A methionine lies in the helical part of this site, among other hydrophobic side chains and flanked by several arginines. The target is a Sigma-70-like protein from Paracoccus, possibly a single domain of it, and the binder is a 118-residue nanobody.

Target sequence: MTEQAPLHKFQITVETATGCVTHVVRAATKQAAMERALRPYPGALVVRVDHLSEVADAPKIVRLRPADRARREMIGILRGRGYSLADIAEALNISVERALTLLEAA

Starting nanobody: QVQLVESGGGLVQAGGSLRLSCVVSGSTISNKNLGWYRQAPGKQRELVAAILSNGITLYVDSVKGRFTISKDNAKKTVYLQMNSLKPEDTADYFCNLISDGDGPDAVWGQGTQVTVSS

Backbone model:
């Protein structure tokens, strides 16, 4: 019984108003990776995509630690005030990828 | 190791006010994100309010407009002003750093009990 498609790591460079930012994201497809990489940067454009690898140990269940529940709540509040996810990650002193993970685990 | 000492709790009637204090030792707080949490009997410890290093304050819906978080960096102290208290605010209150890593939170203090009678 197939449970879900395998994930791949992509290195994606996006061009923002203040310059280029490069992130490693995990997604099932190149298109999904591009969409995920753009989510923190409203108005940005993908300028480079590099496939890095398949994810050998893709997690099947994402479990939030008790401390992560507080961070996810703060992300929700700040998004409701109109902050971009990139700005939220900076304000919470966490990586953009961690902010994406906390948002997506909801 | 960072230590946190909460104080200012007590018994108060509904509609009353309390001001909680949290003294942080073993670290500066100016570049830290800090939060107040509460835990009622039989419930999980939950965020109540946060103050970020850049000055942004955050409140859960149940306390918004009634509670105010603030800090004094020189005294390494975080405050929670609680107004218009309700019986559902009854809990043990704790402060802590809001860590940026995958590591465990700092060691919790003993907390300070707030009891709001109807």
């Amino acid at each position: 019984m197939t449970e879900q498609a395998p994930l791949h790591k992509f290195q994606i460079t996006v061009e923002t108003a203040t310059g280029c930012v490069t992130h490693v994201v995990r997604a099932a497809t190149k298109q999904a990776a591009m969409e995920r990489a753009l989510r923190p940067y409203p108005g940005a454009l993908v300028v480079r995509v590099d496939h890095l690898s398949e994810v050998a140990d893709a997690p099947k269940i994402v479990r939030l630690r008790p401390a992560d529940r507080a961070r996810r709540e703060m992300i929700g509040i700040l998004r409701g005030r109109g902050y971009s996810l990139a700005d939220i990650a900076e304000a919470l002193n966490i990586s953009v990828e961690r902010a994406l993970t906390l948002l997506e685990a909801a | 190791q960072v230590q946190l000492v909460e104080s200012g709790g007590g018994l108060v009637q509904a509609g009353g006010s309390l001001r909680l204090s949290c003294v942080v030792s073993g670290s500066t707080i100016s570049n830290k994100n800090l939060g107040w949490y509460r835990q009622a009997p039989g419930k999980q410890r939950e965020l109540v309010a946060a103050i970020l290093s850049n000055g942004i304050t955050l409140y859960v819906d149940s306390v918004k407009g009634r509670f105010t978080i603030s800090k004094d960096n020189a005294k390494k102290t975080v405050y929670l002003q609680m107004n218009s208290l309700k019986p559902e605010d009854t809990a043990d209150y704790f402060c802590n750093l809001i860590s940026d890593g995958d590591g465990p939170d700092a060691v919790w203090g003993q907390g300070t009990q707030v009891t709001v009678s109807s």

All structures and outcomes here are model predictions, untested by experiment. Numbering runs sequentially along each chain, with no antibody scheme. Every mutation is in the nanobody, and each round is compared with the current lead, the best design so far.

At the start, nanobody Leu47, Leu58 and Ile98 pack against that methionine, the target's Met74. Framework residues Gln44 and Arg45 hydrogen-bond to target Arg69, and the binding loops, CDR1 to CDR3, reach the surrounding surface.

What do p.Asn33Arg and p.Asn54Ser do together? Asn33 in CDR1 hydrogen-bonds to the backbone of target Ala91 and Leu92, while Asn54 in CDR2 only grazes Ala91. The pair is predicted to be strongly deleterious, and no reliable pose emerges. A long arginine may not fit where a short amide meets the backbone, though this round cannot separate the mutations.

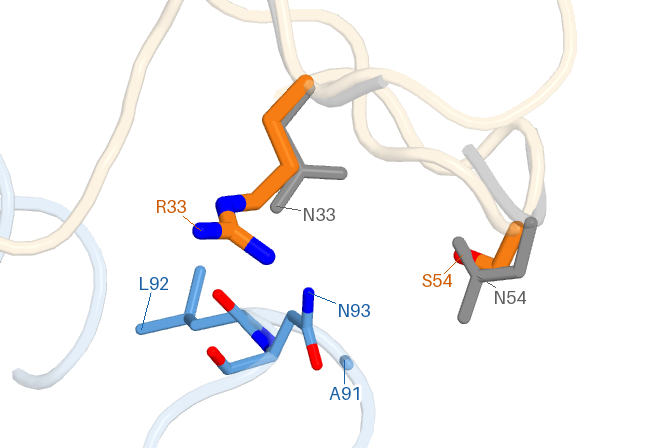
The p.Asn33Arg and p.Asn54Ser variant is overlaid on the earlier pose near Ala91, Leu92 and Asn93, with old side chains gray, new ones orange and target residues blue. These views use one predicted model apiece and draw its polar contacts as dashes; the text follows the consensus of the predictions, so the two can differ.

How does the design respond to p.Asn54Tyr with p.Leu58Ile? Asn54 is marginal, whereas Leu58 in CDR2 packs against target Met74, Ile77 and Leu78. The predicted effect is neutral, so the lead stays. Ile58 keeps the same partners, as suits a similar hydrophobic side chain. Tyr54 gains a hydrogen bond to target Glu90, but the nanobody's Arg45 loses its bond to Arg69, perhaps offsetting that gain.

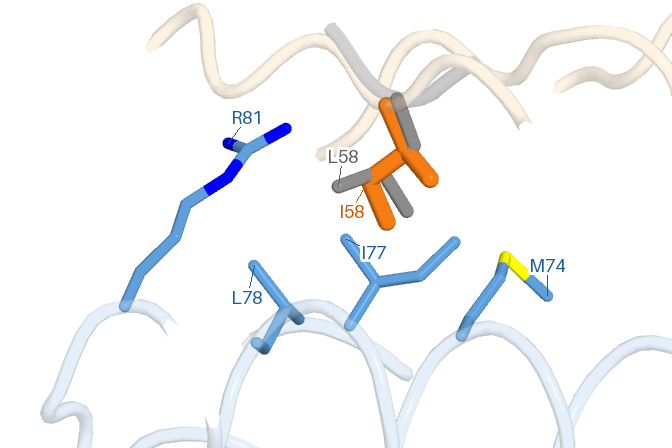
The p.Leu58Ile mutation is shown beside target Met74, Ile77, Leu78 and Arg81.

What follows from p.Thr57Ala and p.Asp100Thr? The backbone of Thr57 in CDR2 bonds to target Arg81, and Asp100 in CDR3 brushes target Leu92, Asn93 and Ile94. This variant is inferior by the score and cannot be placed with confidence. Alanine could still make a backbone bond, so the contacts offer no clear explanation.

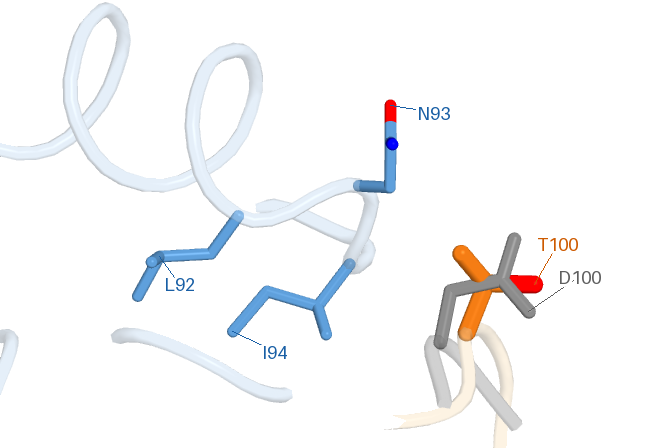
Target Leu92, Asn93 and Ile94 are drawn around p.Asp100Thr.

What happens with p.Ile56Phe and p.Gly101Met? Ile56 in CDR2 rests on target Tyr83, and Gly101 in CDR3 scarcely reaches target Arg71. Together they are predicted to be neutral, and neither is kept. Phe56 packs against target Leu78 as well as Tyr83, and Met101 against Pro66 and Ala67. Added hydrophobic contact does not necessarily improve a design.

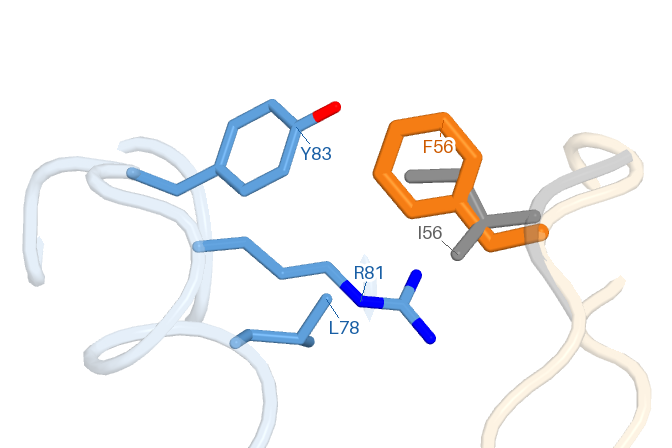
The p.Ile56Phe mutation appears with target Leu78, Arg81 and Tyr83.

Where do p.Leu52Met and p.Leu58Gln take the design? Leu52 in CDR2 packs against target Leu92, and Leu58 covers the patch around Met74. The result is far inferior by the score, with no dependable pose. Polar glutamine probably suits that greasy patch poorly, although the more flexible methionine at 52 may contribute.

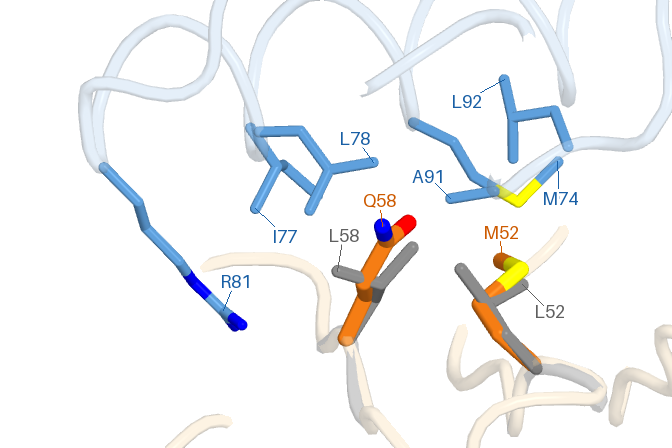
The p.Leu58Gln and p.Leu52Met variant is overlaid on the earlier pose near target Met74, Ile77, Leu78, Arg81, Ala91 and Leu92.

What is the effect of p.Ile56Leu with p.Ser99Ala? Ile56 contacts target Tyr83, and Ser99 in CDR3 bonds through its backbone to target Arg71. The pair is predicted to be beneficial and gives a new lead. Ala99 retains the backbone bond, which needs no hydroxyl, while Leu56 only skims target Leu78 and Tyr83. These contacts do not explain the gain.

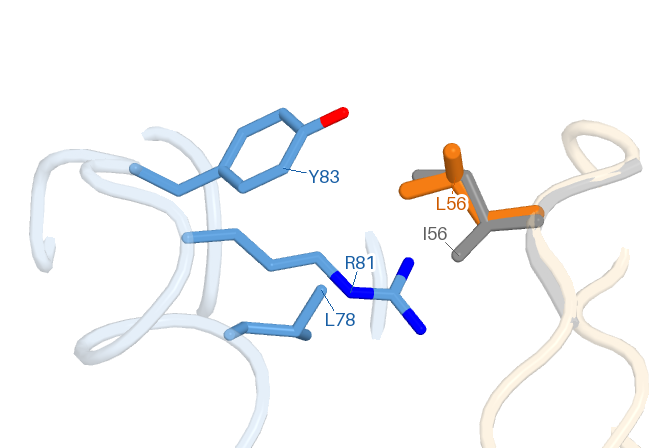
Target Leu78, Arg81 and Tyr83 are shown beside p.Ile56Leu.

How do p.Pro104Glu and p.Asp105Asn fare? Both CDR3 residues lightly touch target Arg65, and Asp105 also brushes Pro66 and Ala67. The variant is superior by the score, and both mutations are carried forward. Glu104 packs against Arg65 and forms a salt bridge with it, a plausible source of the gain, while Asn105 just grazes Ala67. Elsewhere, the backbone of nanobody Gly103 gains a bond to target Arg71, and Asn33 loses its bond to Leu92.

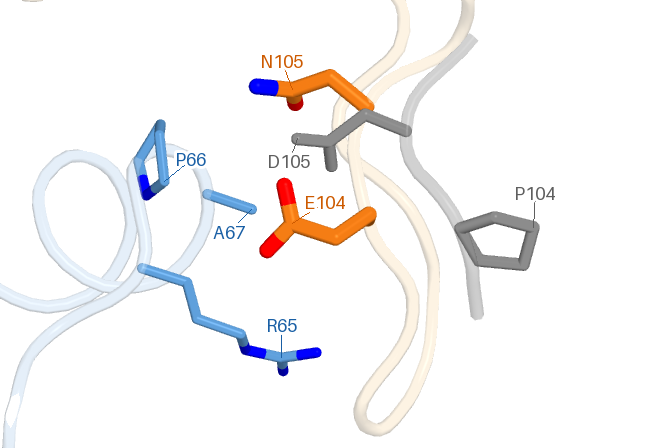
The p.Pro104Glu and p.Asp105Asn mutations are drawn with target Arg65, Pro66 and Ala67.

What comes of p.Tyr59Phe and p.Asp102Asn? Tyr59 in CDR2 has slight contact with target Ile77. Asp102 in CDR3 makes a backbone bond to target Arg65 and a salt bridge with Arg98. The combination is predicted to be deleterious and is dropped. Phe59 sits much as tyrosine does, but Asn102 retains only faint contact with either arginine, so the lost charge is the likelier cause.

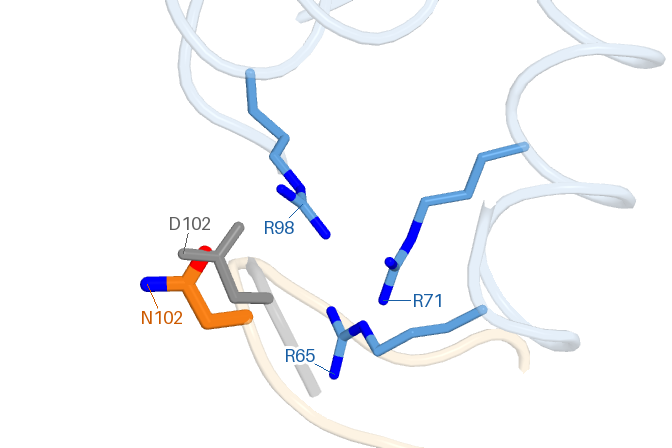
The p.Asp102Asn mutation is shown among target Arg65, Arg71 and Arg98.

And if p.Asp102Asn is paired with p.Ser53Gln? Ser53 in CDR2 has no consistent target contact, while Asp102 engages the same arginines as before. By the score, this variant is far inferior. Gln53 brushes target Asn93, and Asn102 hydrogen-bonds to Arg98 but cannot form a salt bridge. Both variants with this uncharged amide fall behind, which suggests that the arginine-rich surroundings favor aspartate.

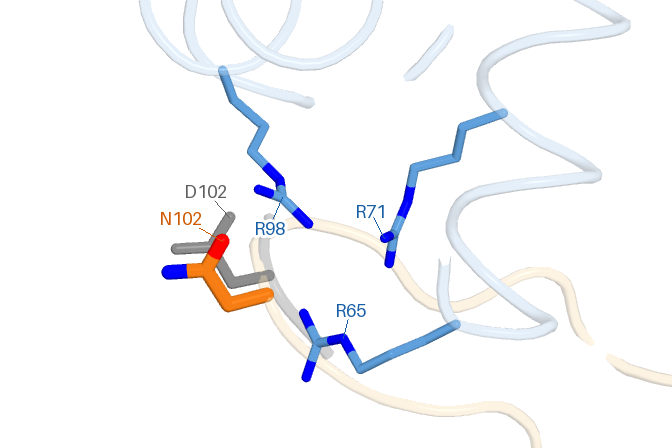
Target Arg65, Arg71 and Arg98 surround p.Asp102Asn.

What do p.Lys32Tyr, p.Ser53Gln and p.Tyr59Phe do as a set? Neither Lys32 in CDR1 nor Ser53 has a steady target partner, and Tyr59 grazes target Ile77. The set is predicted to be beneficial, and all three enter the current lead. Gln53 hydrogen-bonds to target Asn93, perhaps thanks to its longer reach. Tyr32 makes no lasting contact, and Phe59 skims target Ile77 and Arg81. No single mutation can take the credit, but the result points further to Asn102 as the liability in the previous two rounds.

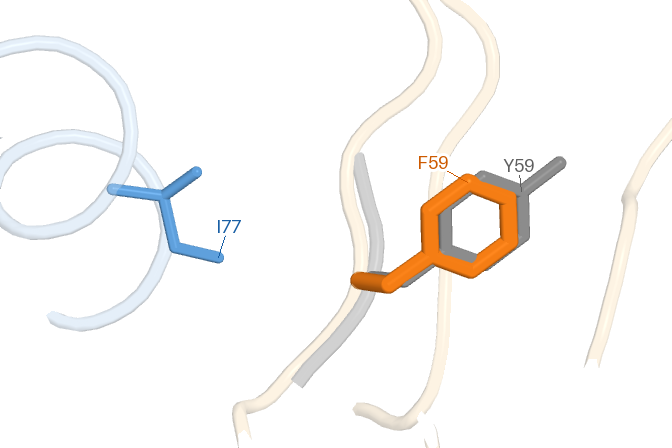
The p.Tyr59Phe mutation is drawn next to target Ile77.

How does the lead take p.Ile98Met with p.Asp102Glu? The nanobody's Ile98 in CDR3 packs against target Met74, and Asp102 now shows just its backbone bond to Arg65. The variant is inferior by the score. Met98 still meets Met74, while Glu102 keeps the backbone bond and adds packing and a salt bridge with target Arg98. The contacts do not account for the decline, though both new side chains are more flexible and may cost more to hold in place.

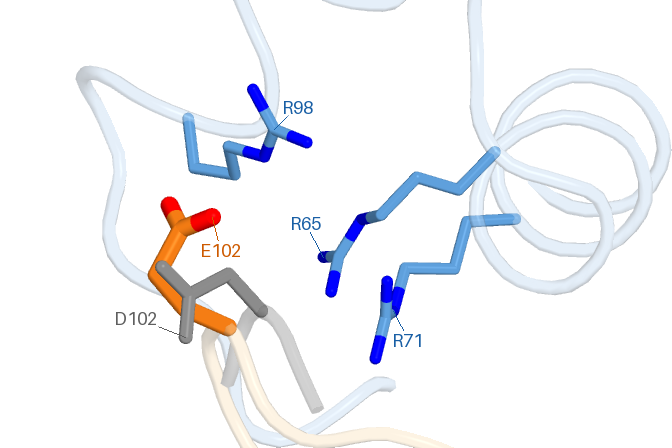
The p.Asp102Glu mutation appears with target Arg65, Arg71 and Arg98.

What results from p.Asn54Ser and p.Asp100Arg? Asn54 brushes target Ala91, and in the current lead Asp100 packs against and hydrogen-bonds to target Asn93. The prediction is neutral, leaving the lead unchanged. Arg100 preserves both interactions despite the reversed charge, so hydrogen bonding may matter more than charge here. Ser54 has no steady contact, and nanobody Leu56 loses the packing on target Tyr83 that it has in the lead. Since Ser54 is tolerated here, Arg33 becomes the likelier cause of the first round's result.

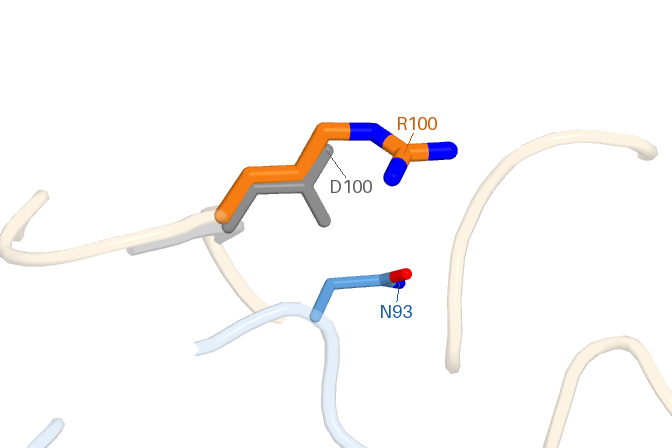
The p.Asp100Arg mutation is shown beside target Asn93.

What about p.Asn33Phe with p.Glu104Pro? Asn33 bonds to the backbone of target Ala91. Glu104 packs against target Arg65 and Ala67, with a salt bridge to the former and a bond to the backbone of the latter. The pair is predicted to be strongly deleterious, and the pose becomes uncertain. Neither new side chain can make those polar contacts. Earlier leads hold a pose with Pro104, which casts more suspicion on the bulky Phe33.

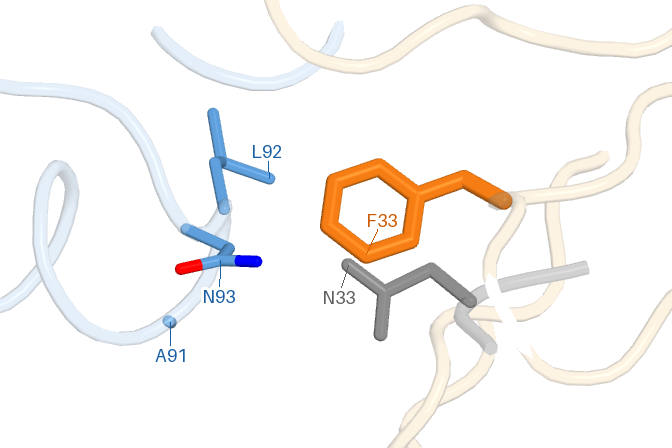
Target Ala91, Leu92 and Asn93 are drawn near p.Asn33Phe.

How do p.Leu56Ile and p.Asp100Pro compare with the lead? Leu56 rests on target Tyr83, and Asp100 engages Asn93. The variant comes out inferior by the score. Ile56 still packs against Tyr83, but Pro100 only skims target Arg71 and Asn93. Proline gives up the hydrogen bond and may constrain the loop, although reverting position 56 could also contribute.

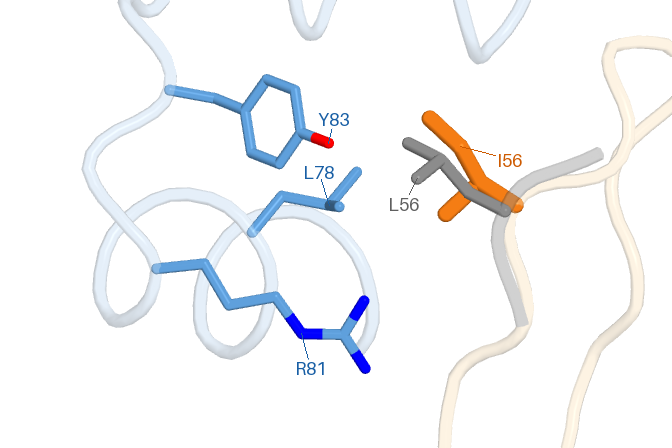
The p.Leu56Ile mutation appears beside target Leu78, Arg81 and Tyr83.

What changes with p.Leu58Arg and p.Glu104Ile? Leu58 lies against target Met74, Ile77 and Leu78, and Glu104 pairs with Arg65. The predicted effect is severely deleterious, with no trustworthy pose. Arginine would bring a charge into a hydrophobic patch, while isoleucine removes a salt bridge, and either could be costly.

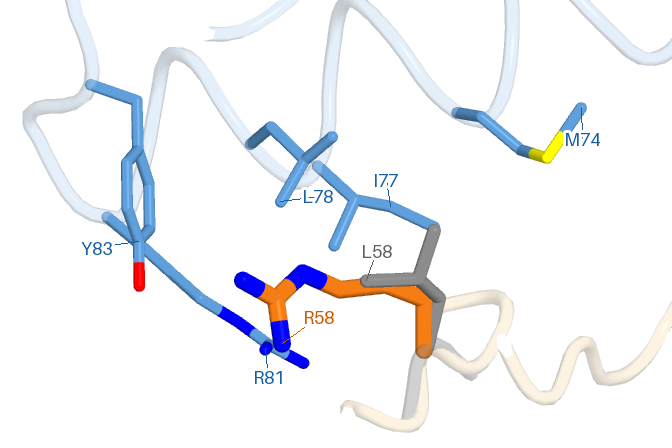
The p.Leu58Arg mutation is overlaid on the earlier pose near target Met74, Ile77, Leu78, Arg81 and Tyr83.

What is the outcome of p.Leu52Ile, p.Ala99Trp and p.Gly101Asn? Leu52 contacts target Leu92. The backbones of Ala99 and Gly101 bond to target Arg71, and Gly101 also bonds to the backbone of Asn93. The variant is far inferior by the score, and its placement is unreliable. Tryptophan may crowd a closely fitted loop, but the other two mutations cannot be cleared.

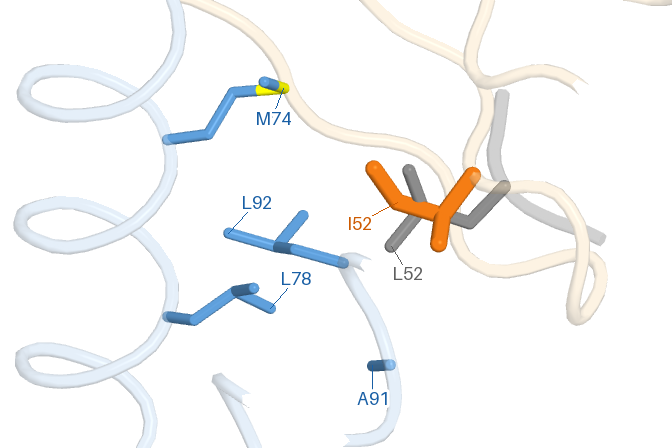
The p.Leu52Ile mutation is shown with target Met74, Leu78, Ala91 and Leu92.

How does CDR3 respond to p.Ala99Leu, p.Asp100Phe and p.Asp102Ser? The original residues hydrogen-bond to target Arg71, Asn93 and Arg65, respectively. This set is predicted to be highly deleterious and yields no convincing pose. Added hydrophobic bulk and the loss of both acids may disrupt the loop's polar network, though their separate effects are unknown.

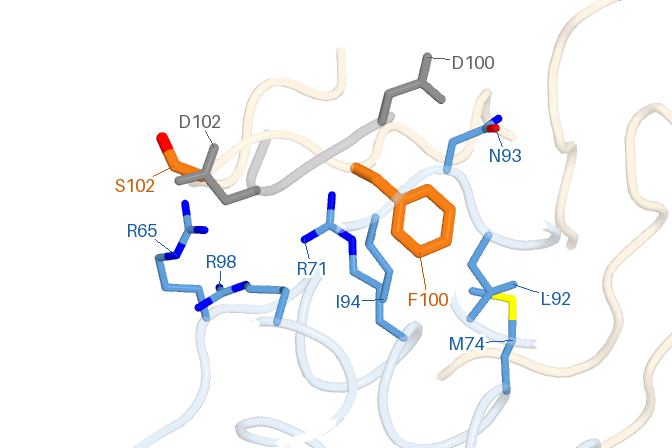
The p.Asp100Phe and p.Asp102Ser mutations are overlaid on the earlier pose near target Arg65, Arg71, Met74, Leu92, Asn93, Ile94 and Arg98.

The best design overall comes from round ten and carries p.Lys32Tyr, p.Ser53Gln, p.Ile56Leu, p.Tyr59Phe, p.Ser99Ala, p.Pro104Glu and p.Asp105Asn. It is far superior to the start by the score, and its predicted interface is moderately confident.

Final nanobody: QVQLVESGGGLVQAGGSLRLSCVVSGSTISNYNLGWYRQAPGKQRELVAAILQNGLTLFVDSVKGRFTISKDNAKKTVYLQMNSLKPEDTADYFCNLIADGDGENAVWGQGTQVTVSS

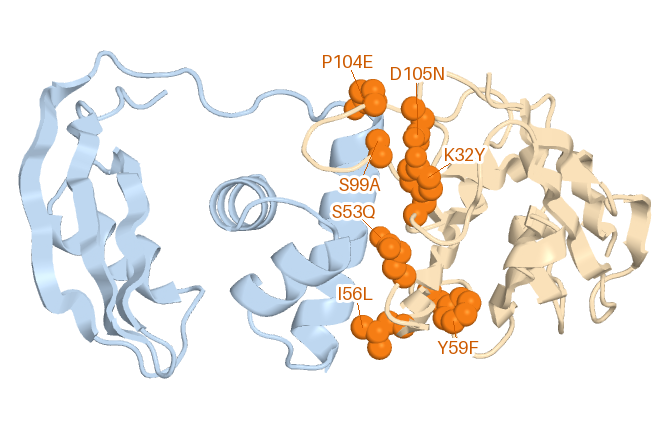
The whole final complex has the target in pale blue and the nanobody in pale orange, with side chains that differ from the start as orange spheres.

The predictions favor a hydrophobic center with polar contacts around it, although every round combines mutations, so preferences at single positions are inferred. Nanobody Leu47, Ile98 and a leucine or isoleucine at 58 cover the patch around target Met74, while Leu52 meets Leu92 and Leu56 meets Tyr83. At the rim, Asn33 bonds to the backbone of target Ala91, Gln53 bonds to Asn93, and Gln44 and Arg45 engage Arg69.

In CDR3, the predictions favor small residues at 99, 101 and 103, whose backbones bond to target Arg71, and a hydrogen-bonding side chain at 100 for Asn93. They also favor aspartate at 102 and glutamate at 104, near target Arg65. Position 54 appears permissive. The changes they disfavor are polar or charged residues at 58, bulk at 33 or 99, replacement of Leu52, and loss of the acids at 102 and 104.